A minibinder against an archaeal DNA polymerase beta domain protein

The starting design is a 68-residue helical minibinder that rests its first two helices against the target, a DNA polymerase beta domain protein region from Archaea. All structures and binding effects described here are computed, and none has been measured.

Target sequence: MEIVLSTAREIDPESEVYIFGSVAEGRSLPSSDIDILIVTEKDAAEILPKLWERGVKTPFEIHVVKKNALEIYRRKTKLIKAEDYLATSKIPLAPS

Starting design: QKLSLDEQMRILDEVKEEVRELLAKVDSEEKRERIRMEKQMFHSEFLANGGSLEMAEGFLRFVRRIAQ

Here is the predicted structure of the unmutated complex.
């Protein structure tokens, strides 16, 4: 999770990263995919291969979309900002 | 003849379901991982470029070949 957020920000500092699917809904099983939405105006070809090189594979499933698709995802599923998820699950160690 | 964003999302939902069914039949973890990676790239490019049903059908043919 941290690698996804850092990589997205490295390539596009204005990108937003969300968690969705069963993890965001609190229904995840040990075998569940971890669904992540990266919202960026950069091409997916700049993002996805770099994530894969850095070991972001199964169980992660990454959707890279432009801003115009974000509202469709909001209508279809619950989105949690990745920063908020990390803060909750790790109790902020507060690198400031 | 551009599809609306809603129509594009509907087609992608159908592709997702077809891929899900295909993955259930694939025994090889290497093949499953490749199919998942290809789906992620296709999904993003489809939305970015204004995809068509023909593109989705071509993609499904492609991943079925990987599954063999």
């Amino acid at each position: 999770m941290e690698i996804v957020l850092s990589t997205a920000r490295e390539i596009d500092p204005e990108s937003e990263v969300y968690i969705f699917g069963s993890v965001a809904e609190g229904r995840s099983l040990p075998s569940s995919d971890i669904d992540i939405l990266i919202v960026t105006e950069k091409d997916a070809a700049e993002i996805l291969p770099k994530l894969w090189e850095r070991g972001v594979k199964t169980p992660f499933e990454i959707h890279v979309v432009k801003k115009n698709a974000l509202e469709i995802y909001r209508r279809k599923t619950k989105l949690i900002k990745a920063e908020d998820y990390l803060a909750t699950s790790k109790i902020p160690l507060a690198p400031s | 003849q551009k599809l609306s964003l809603d129509e594009q999302m509907r087609i992608l939902d159908e592709v997702k379901e077809e891929v899900r069914e295909l993955l259930a039949k694939v025994d090889s973890e290497e093949k499953r991982e490749r199919i998942r990676m290809e789906k992620q790239m296709f999904h993003s490019e489809f939305l970015a470029n204004g995809g068509s049903l023909e593109m989705a059908e071509g993609f499904l043919r492609f991943v079925r070949r990987i599954a063999q």

Binder helix 2 supplies most of the interface. Its K39, Q40, H43 and S44 follow a target strand from E61 to V64, its M37 and M41 lie against a target helix between A44 and W52, and its E33 and R36 hydrogen-bond to T58 in a target loop. On binder helix 1, L5 and M9 cover target I72, M9 also reaches target Y73, and D6 forms a salt bridge with target R75. Each candidate is made from the running best, initially the starting design, and compared with it.

1. After M41Q, the binder is predicted to bind more loosely. The methionine on helix 2 spreads across a nonpolar patch formed by target A44, A45, L48, P49 and W52, whereas glutamine only grazes L48 and W52. The side chains are similar in length, so the probable cause is a polar amide facing a surface that offers little in exchange for the water it must shed.

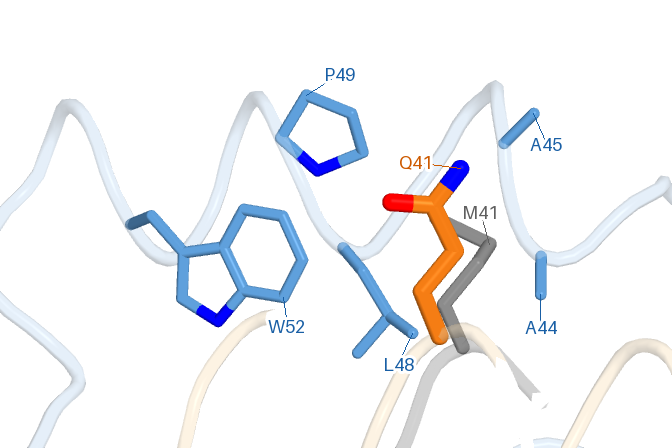
M41Q beside target A44, A45, L48, P49 and W52, with the old side chain in gray, the new one in orange and target residues in blue. The close-ups each come from a single predicted structure, whose polar contacts are dashed; only those that persist from model to model count as bonds in the text.

2. The L5V/M37I variant, modelled with the target, is seemingly a weaker binder. Beforehand, binder L5 rests on target I72 and binder M37 on target W52; afterwards, the binder cannot be placed reliably. Both new side chains branch close to the backbone, reach less far and suit helices less well, but neither substitution can be singled out.

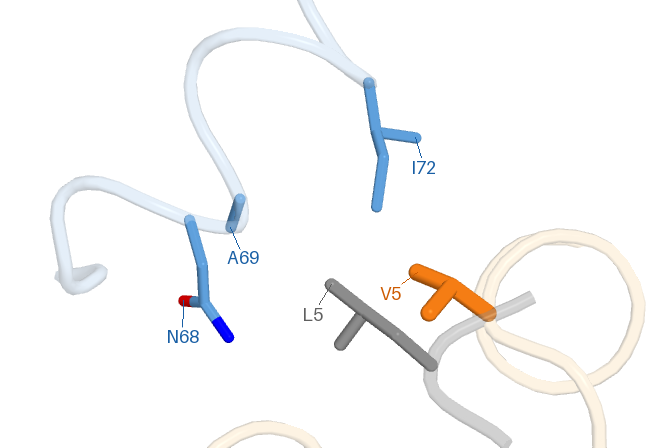
L5V with target N68, A69 and I72.

3. The predicted effect of K16V on binding, judged against the running best, is neutral. Neither lysine nor valine keeps a lasting contact with the target from this helix 1 position, which fits the lack of change. The lysine stays.

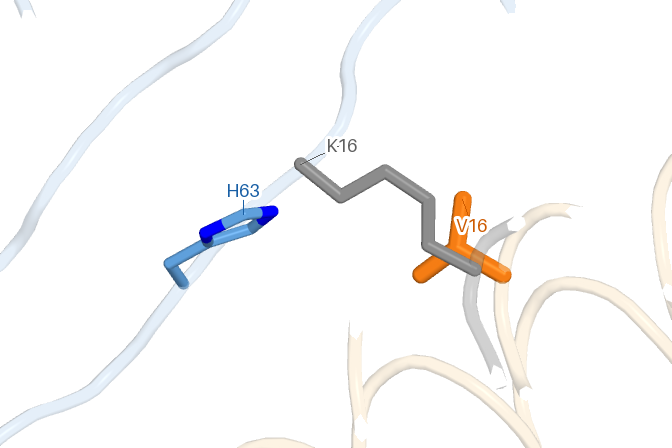
K16V with target H63.

4. S44H is evaluated for its effect on binding, and the computed call is unfavorable. Like serine, histidine on helix 2 lies against target V64 and hydrogen-bonds to its backbone. It also reaches target A44, while binder M41 loses touch with target P49. The ring may be too bulky for this close approach, disturbing the packing nearby.

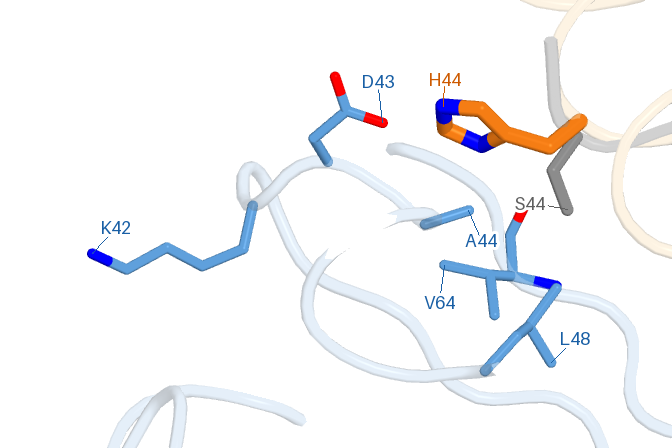
S44H among target K42, D43, A44, L48 and V64.

5. After L5W, the binder is expected to bind as before. Leucine near the start of helix 1 touches target I72, and tryptophan extends that contact to target N68 and A69. The wider coverage brings no evident gain, suggesting that this site has room for bulk without rewarding it. The substitution is not kept.

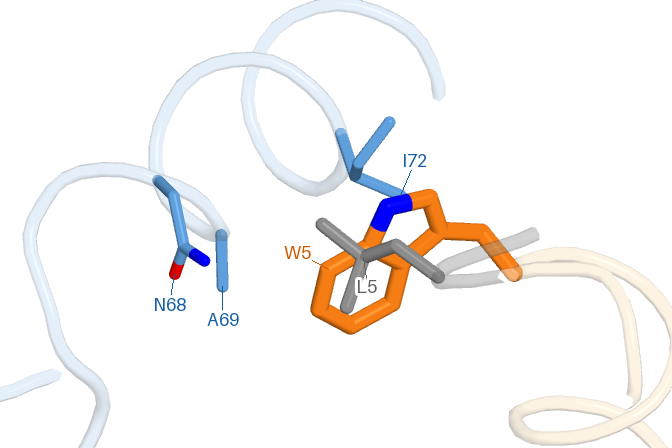
L5W beside target N68, A69 and I72.

6. Modelled in the complex, the Q40E variant seems no different as a binder. Glutamine in the middle of helix 2 lies against target E61 and hydrogen-bonds to the backbone of target I62. Glutamate does the same, adding packing against I62 and a hydrogen bond to target W52. The cost of a negative charge beside E61 may offset these additions, and the starting design remains the running best.

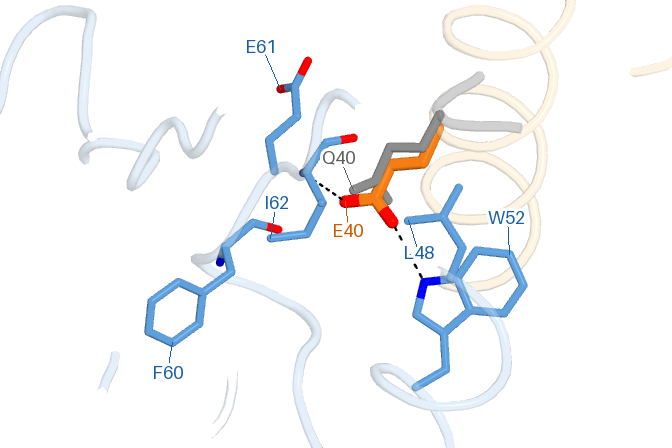
Q40E with target L48, W52, F60, E61 and I62.

7. The predicted effect of H43R on binding is an improvement. Histidine on helix 2 sits against target H63 and hydrogen-bonds to target Y73. Arginine gives up the Y73 bond but stays against H63, forming a salt bridge with target E61 and hydrogen bonds to H63 and the backbone of target I62. Its long, positively charged side chain seems well matched to a strand presenting both an acid and hydrogen-bond acceptors. This candidate becomes the running best.

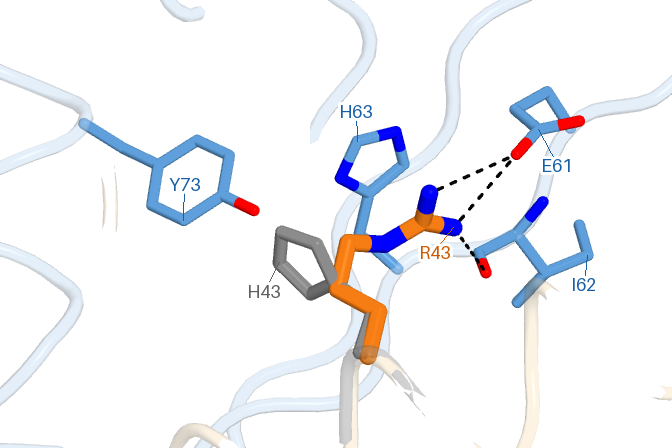
H43R with target E61, I62, H63 and Y73.

8. For E33H/R43T, the computed call on binding is strongly unfavorable. On helix 2, E33 hydrogen-bonds to the side chain and backbone of target T58, whereas histidine only brushes target K57. Threonine at 43 still touches target H63 but loses the arginine's salt bridge and hydrogen bonds. Elsewhere, binder R36 gains a salt bridge with target D33, and binder Q40 meets target E61. These gains apparently cannot replace the lost polar contacts, though each substitution's share is unknown.

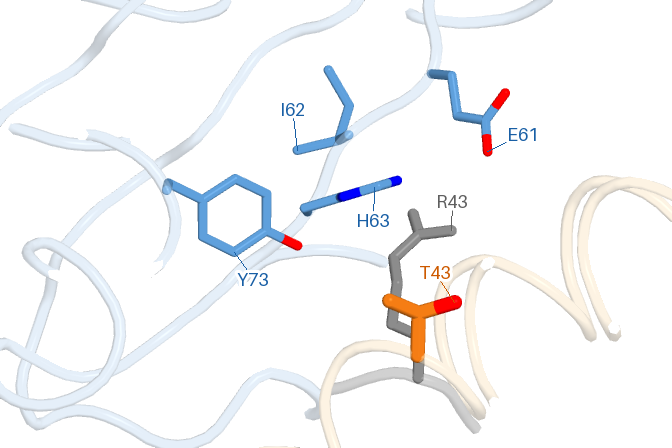
R43T with target E61, I62, H63 and Y73.

9. With M41W, the binder is expected to bind more loosely. Tryptophan still covers target A44, A45, L48 and P49 but loses W52, while binder Q40 gains contact with target I62. Taken with M41Q, this suggests that nonpolar character is only part of the requirement: flexible methionine probably follows the patch better than a rigid ring can.

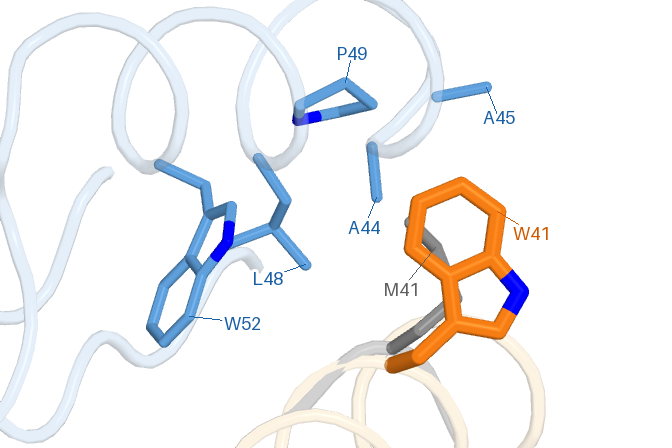
M41W beside target A44, A45, L48, P49 and W52.

10. The modelled R43Y variant appears to be a weaker binder. Tyrosine stays against target H63, but the salt bridge to target E61 and the hydrogen bonds to target I62 and H63 disappear. Binder M41 also slips off target P49. A large, uncharged ring seems a poor replacement for the arginine's polar interactions.

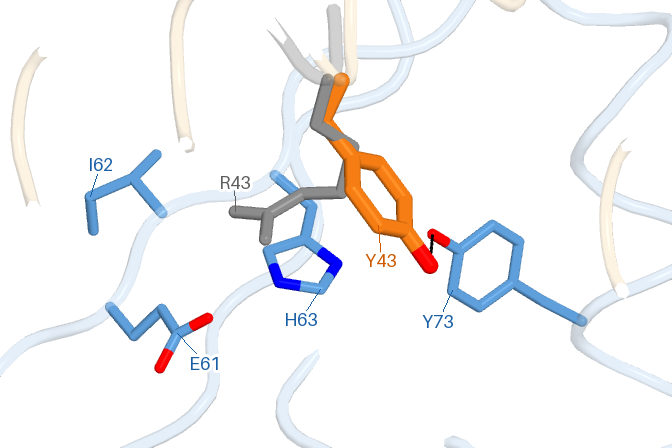
R43Y with target E61, I62, H63 and Y73.

11. Judged against the running best, K25R/S44A is predicted to improve binding. Position 25 on helix 1 has no stable target contact with either side chain. At binder position 44, alanine remains against target V64 but lacks the serine's hydrogen bond to its backbone. A small, helix-favoring residue may suit this spot, consistent with the result for histidine, but the contacts do not explain the gain and neither substitution is tested alone. Both are carried forward.

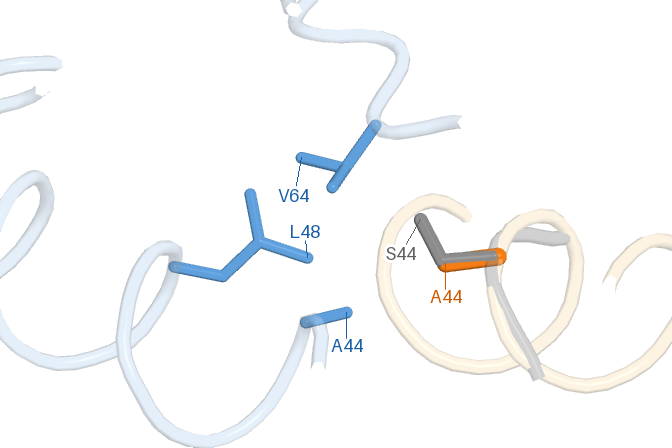
Binder S44A with target A44, L48 and V64.

12. L5D/R36H is evaluated for binding, and the computed call is neutral. Aspartate at 5 still touches target I72 and adds a salt bridge with target R75. On helix 2, histidine at 36 trades the hydrogen bond to target T58 for one to the backbone of target F60, and leans on target E61. Binder E33 and M37 gain contact with target K57 and L48 respectively, while binder M9 and M41 lose target Y73 and P49. The changes may simply cancel, and neither substitution is kept.

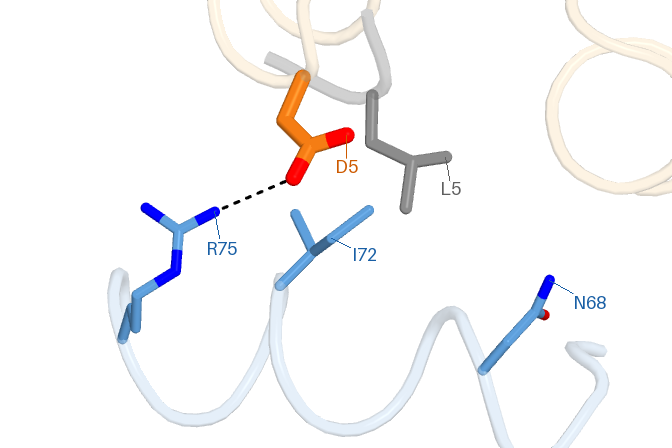
L5D with target N68, I72 and R75.

13. After L5I/Q40L, the binder is predicted to bind far more loosely. In the running best, binder L5 touches target I72, while binder Q40 touches target L48 and hydrogen-bonds to the backbone of target I62. The variant has no dependable placement on the target. Leucine's side chain cannot make that hydrogen bond, which is a plausible cause. However, isoleucine at 5 branches like the valine in candidate 2 and may also contribute.

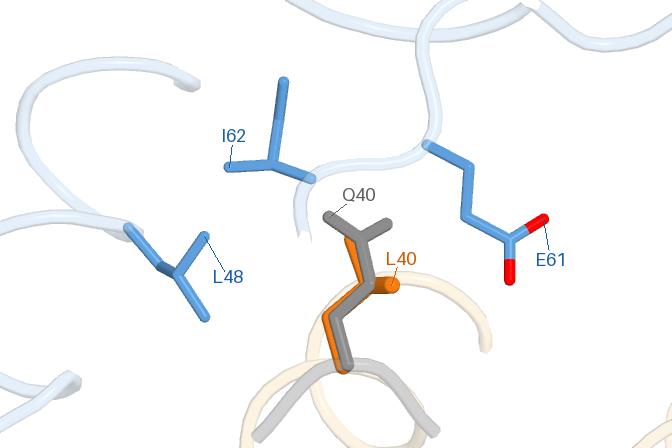
Q40L with target L48, E61 and I62.

14. The E33D/A48S variant, modelled with the target, is seemingly a weaker binder. Binder E33 only skims target K57 in the model of the running best, and the shorter aspartate lies against target W52 instead. Further along helix 2, position 48 makes glancing contact with target K66 as either alanine or serine. Both new residues favor helices less than the old ones, which might matter, but the contacts give no clear explanation.

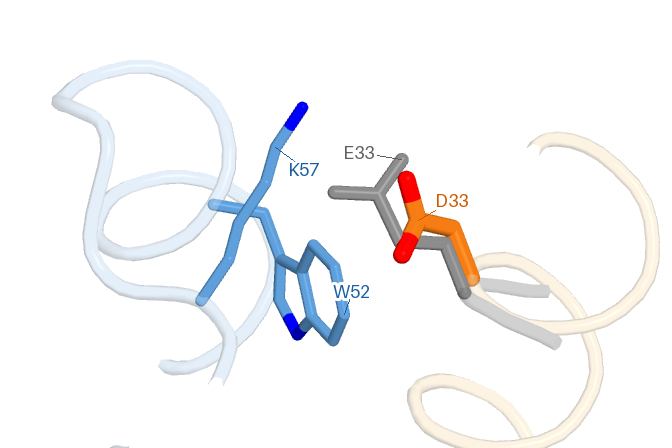
Binder E33D with target W52 and K57.

15. The predicted effect of M9R on binding is a large reduction. Methionine on helix 1 nestles against target I72, Y73 and K76, and with arginine the binder's position becomes uncertain. The likely difficulty is a positive charge pushed into a largely nonpolar contact, close to the target's own positive R75 and K76.

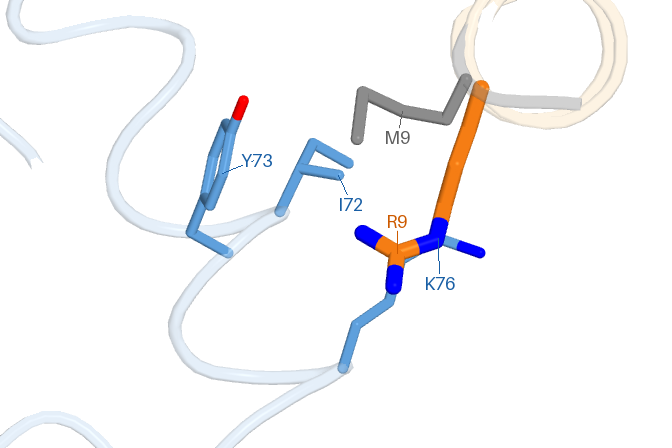
M9R laid onto the earlier design's pose, with target I72, Y73 and K76.

16. For M37R, the computed call on binding is favorable. Both methionine and arginine lie against target W52 from helix 2, so no new partner accounts for the gain. Arginine can place its charge over an aromatic ring, and such a cation–π interaction is one possible reason. The contrast with M9R suggests how much the same exchange depends on its surroundings. M37R joins the running best.

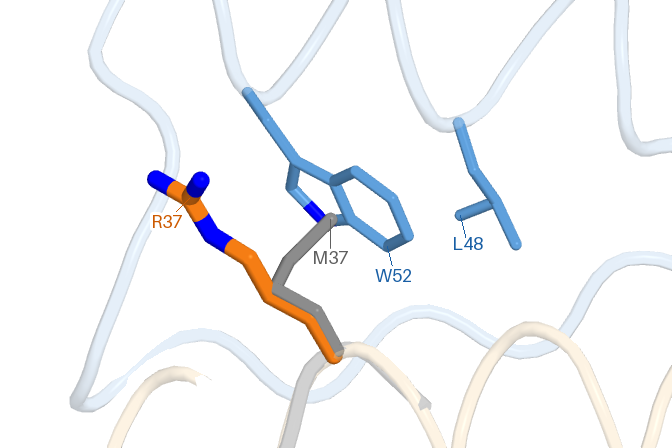
M37R beside target L48 and W52.

17. After R64E, the binder is expected to bind much more loosely. Binder R64 sits on helix 3 and has no persistent target contact, yet the variant cannot be positioned with any certainty. Direct contacts do not explain this. The charge reversal might disturb the binder's own fold or its longer-range attraction to the target.

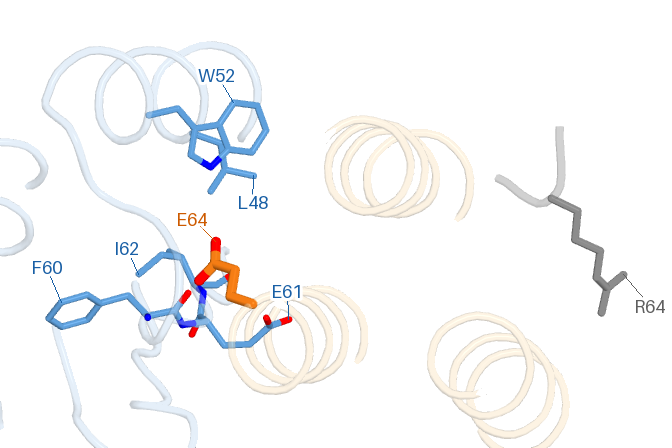
R64E laid onto the earlier design's pose, with target L48, W52, F60, E61 and I62.

18. Modelled in the complex, the R43G variant appears to bind more weakly. Glycine loses all of the arginine's interactions with target E61, I62 and H63, and may also loosen helix 2. On helix 1, binder L5 gains contact with target N68 and A69, and binder K16 hydrogen-bonds to target H63, but these apparently do not make up the loss.

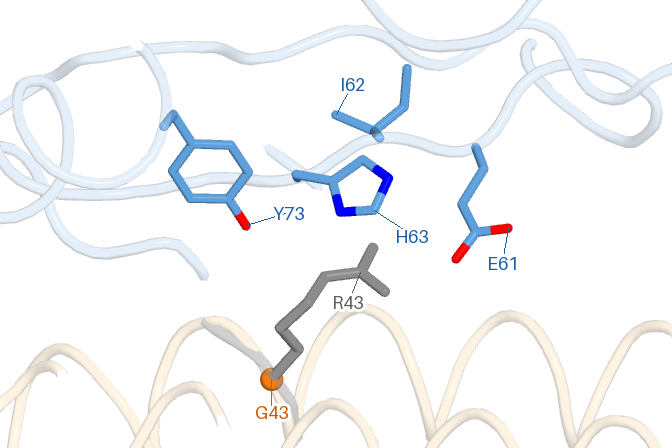
R43G with target E61, I62, H63 and Y73.

19. The predicted effect of K2P/Q8R, judged against the running best, is an improvement in binding. Position 2 lies in the binder's opening loop and position 8 on helix 1, and neither holds a target contact before or after. Elsewhere, binder L5 gains target N68 and binder A48 settles against target K66. The effect seems indirect, perhaps a small change in how the helices sit, and cannot be assigned to either substitution. Both are kept.

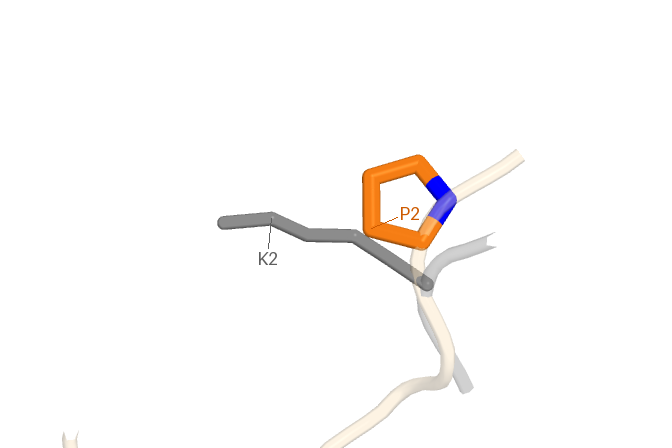
K2P, with no target residue near enough to be drawn.

Candidate 19 is the best design overall, carrying K2P/Q8R/K25R/M37R/H43R/S44A. It is predicted to bind far better than the starting design, and its interface is modelled with confidence.

Final design: QPLSLDERMRILDEVKEEVRELLARVDSEEKRERIRREKQMFRAEFLANGGSLEMAEGFLRFVRRIAQ

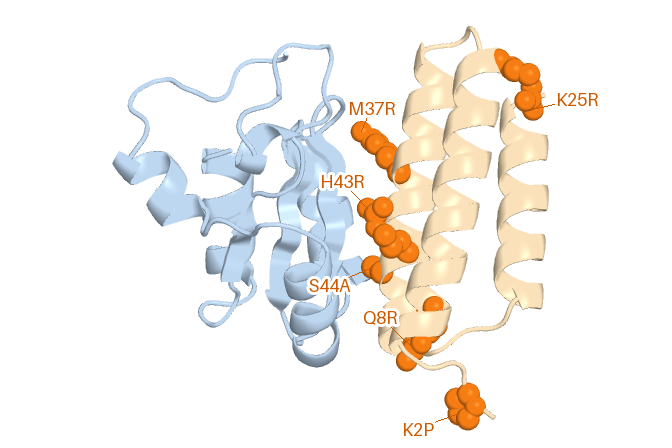
The whole final complex, with the target in pale blue, the binder in pale orange and the side chains that differ from the start as orange spheres.

The predictions favor a binder whose helix 2 meets the target strand with polar side chains. Arginine at binder position 43, engaging target E61, I62 and H63, does better than histidine, tyrosine or glycine. Beside it, binder K39 pairs with target E61, though it is never varied, and position 40 accepts glutamine or glutamate, both of which hydrogen-bond to the target backbone. Binder position 44 appears to prefer a small residue against target V64, with alanine favored in the company of K25R. Binder E33 and R36 hold the target loop at T58, but neither is tested alone.

Against the target's helices, the predictions favor methionine at binder position 41 for the patch from A44 to W52, methionine at 9 for I72 and Y73, and arginine at 37 for W52. Binder D6, also never varied, keeps its salt bridge to target R75, while position 5 accepts leucine or tryptophan. The predictions argue against glutamine or a bulky ring at binder position 41, histidine at 44, a positive charge at 9 and, less certainly, a nonpolar residue at 40 or valine or isoleucine at 5. Positions without direct contacts also appear to matter: the models favor keeping binder R64 and carrying P2 and R8 together.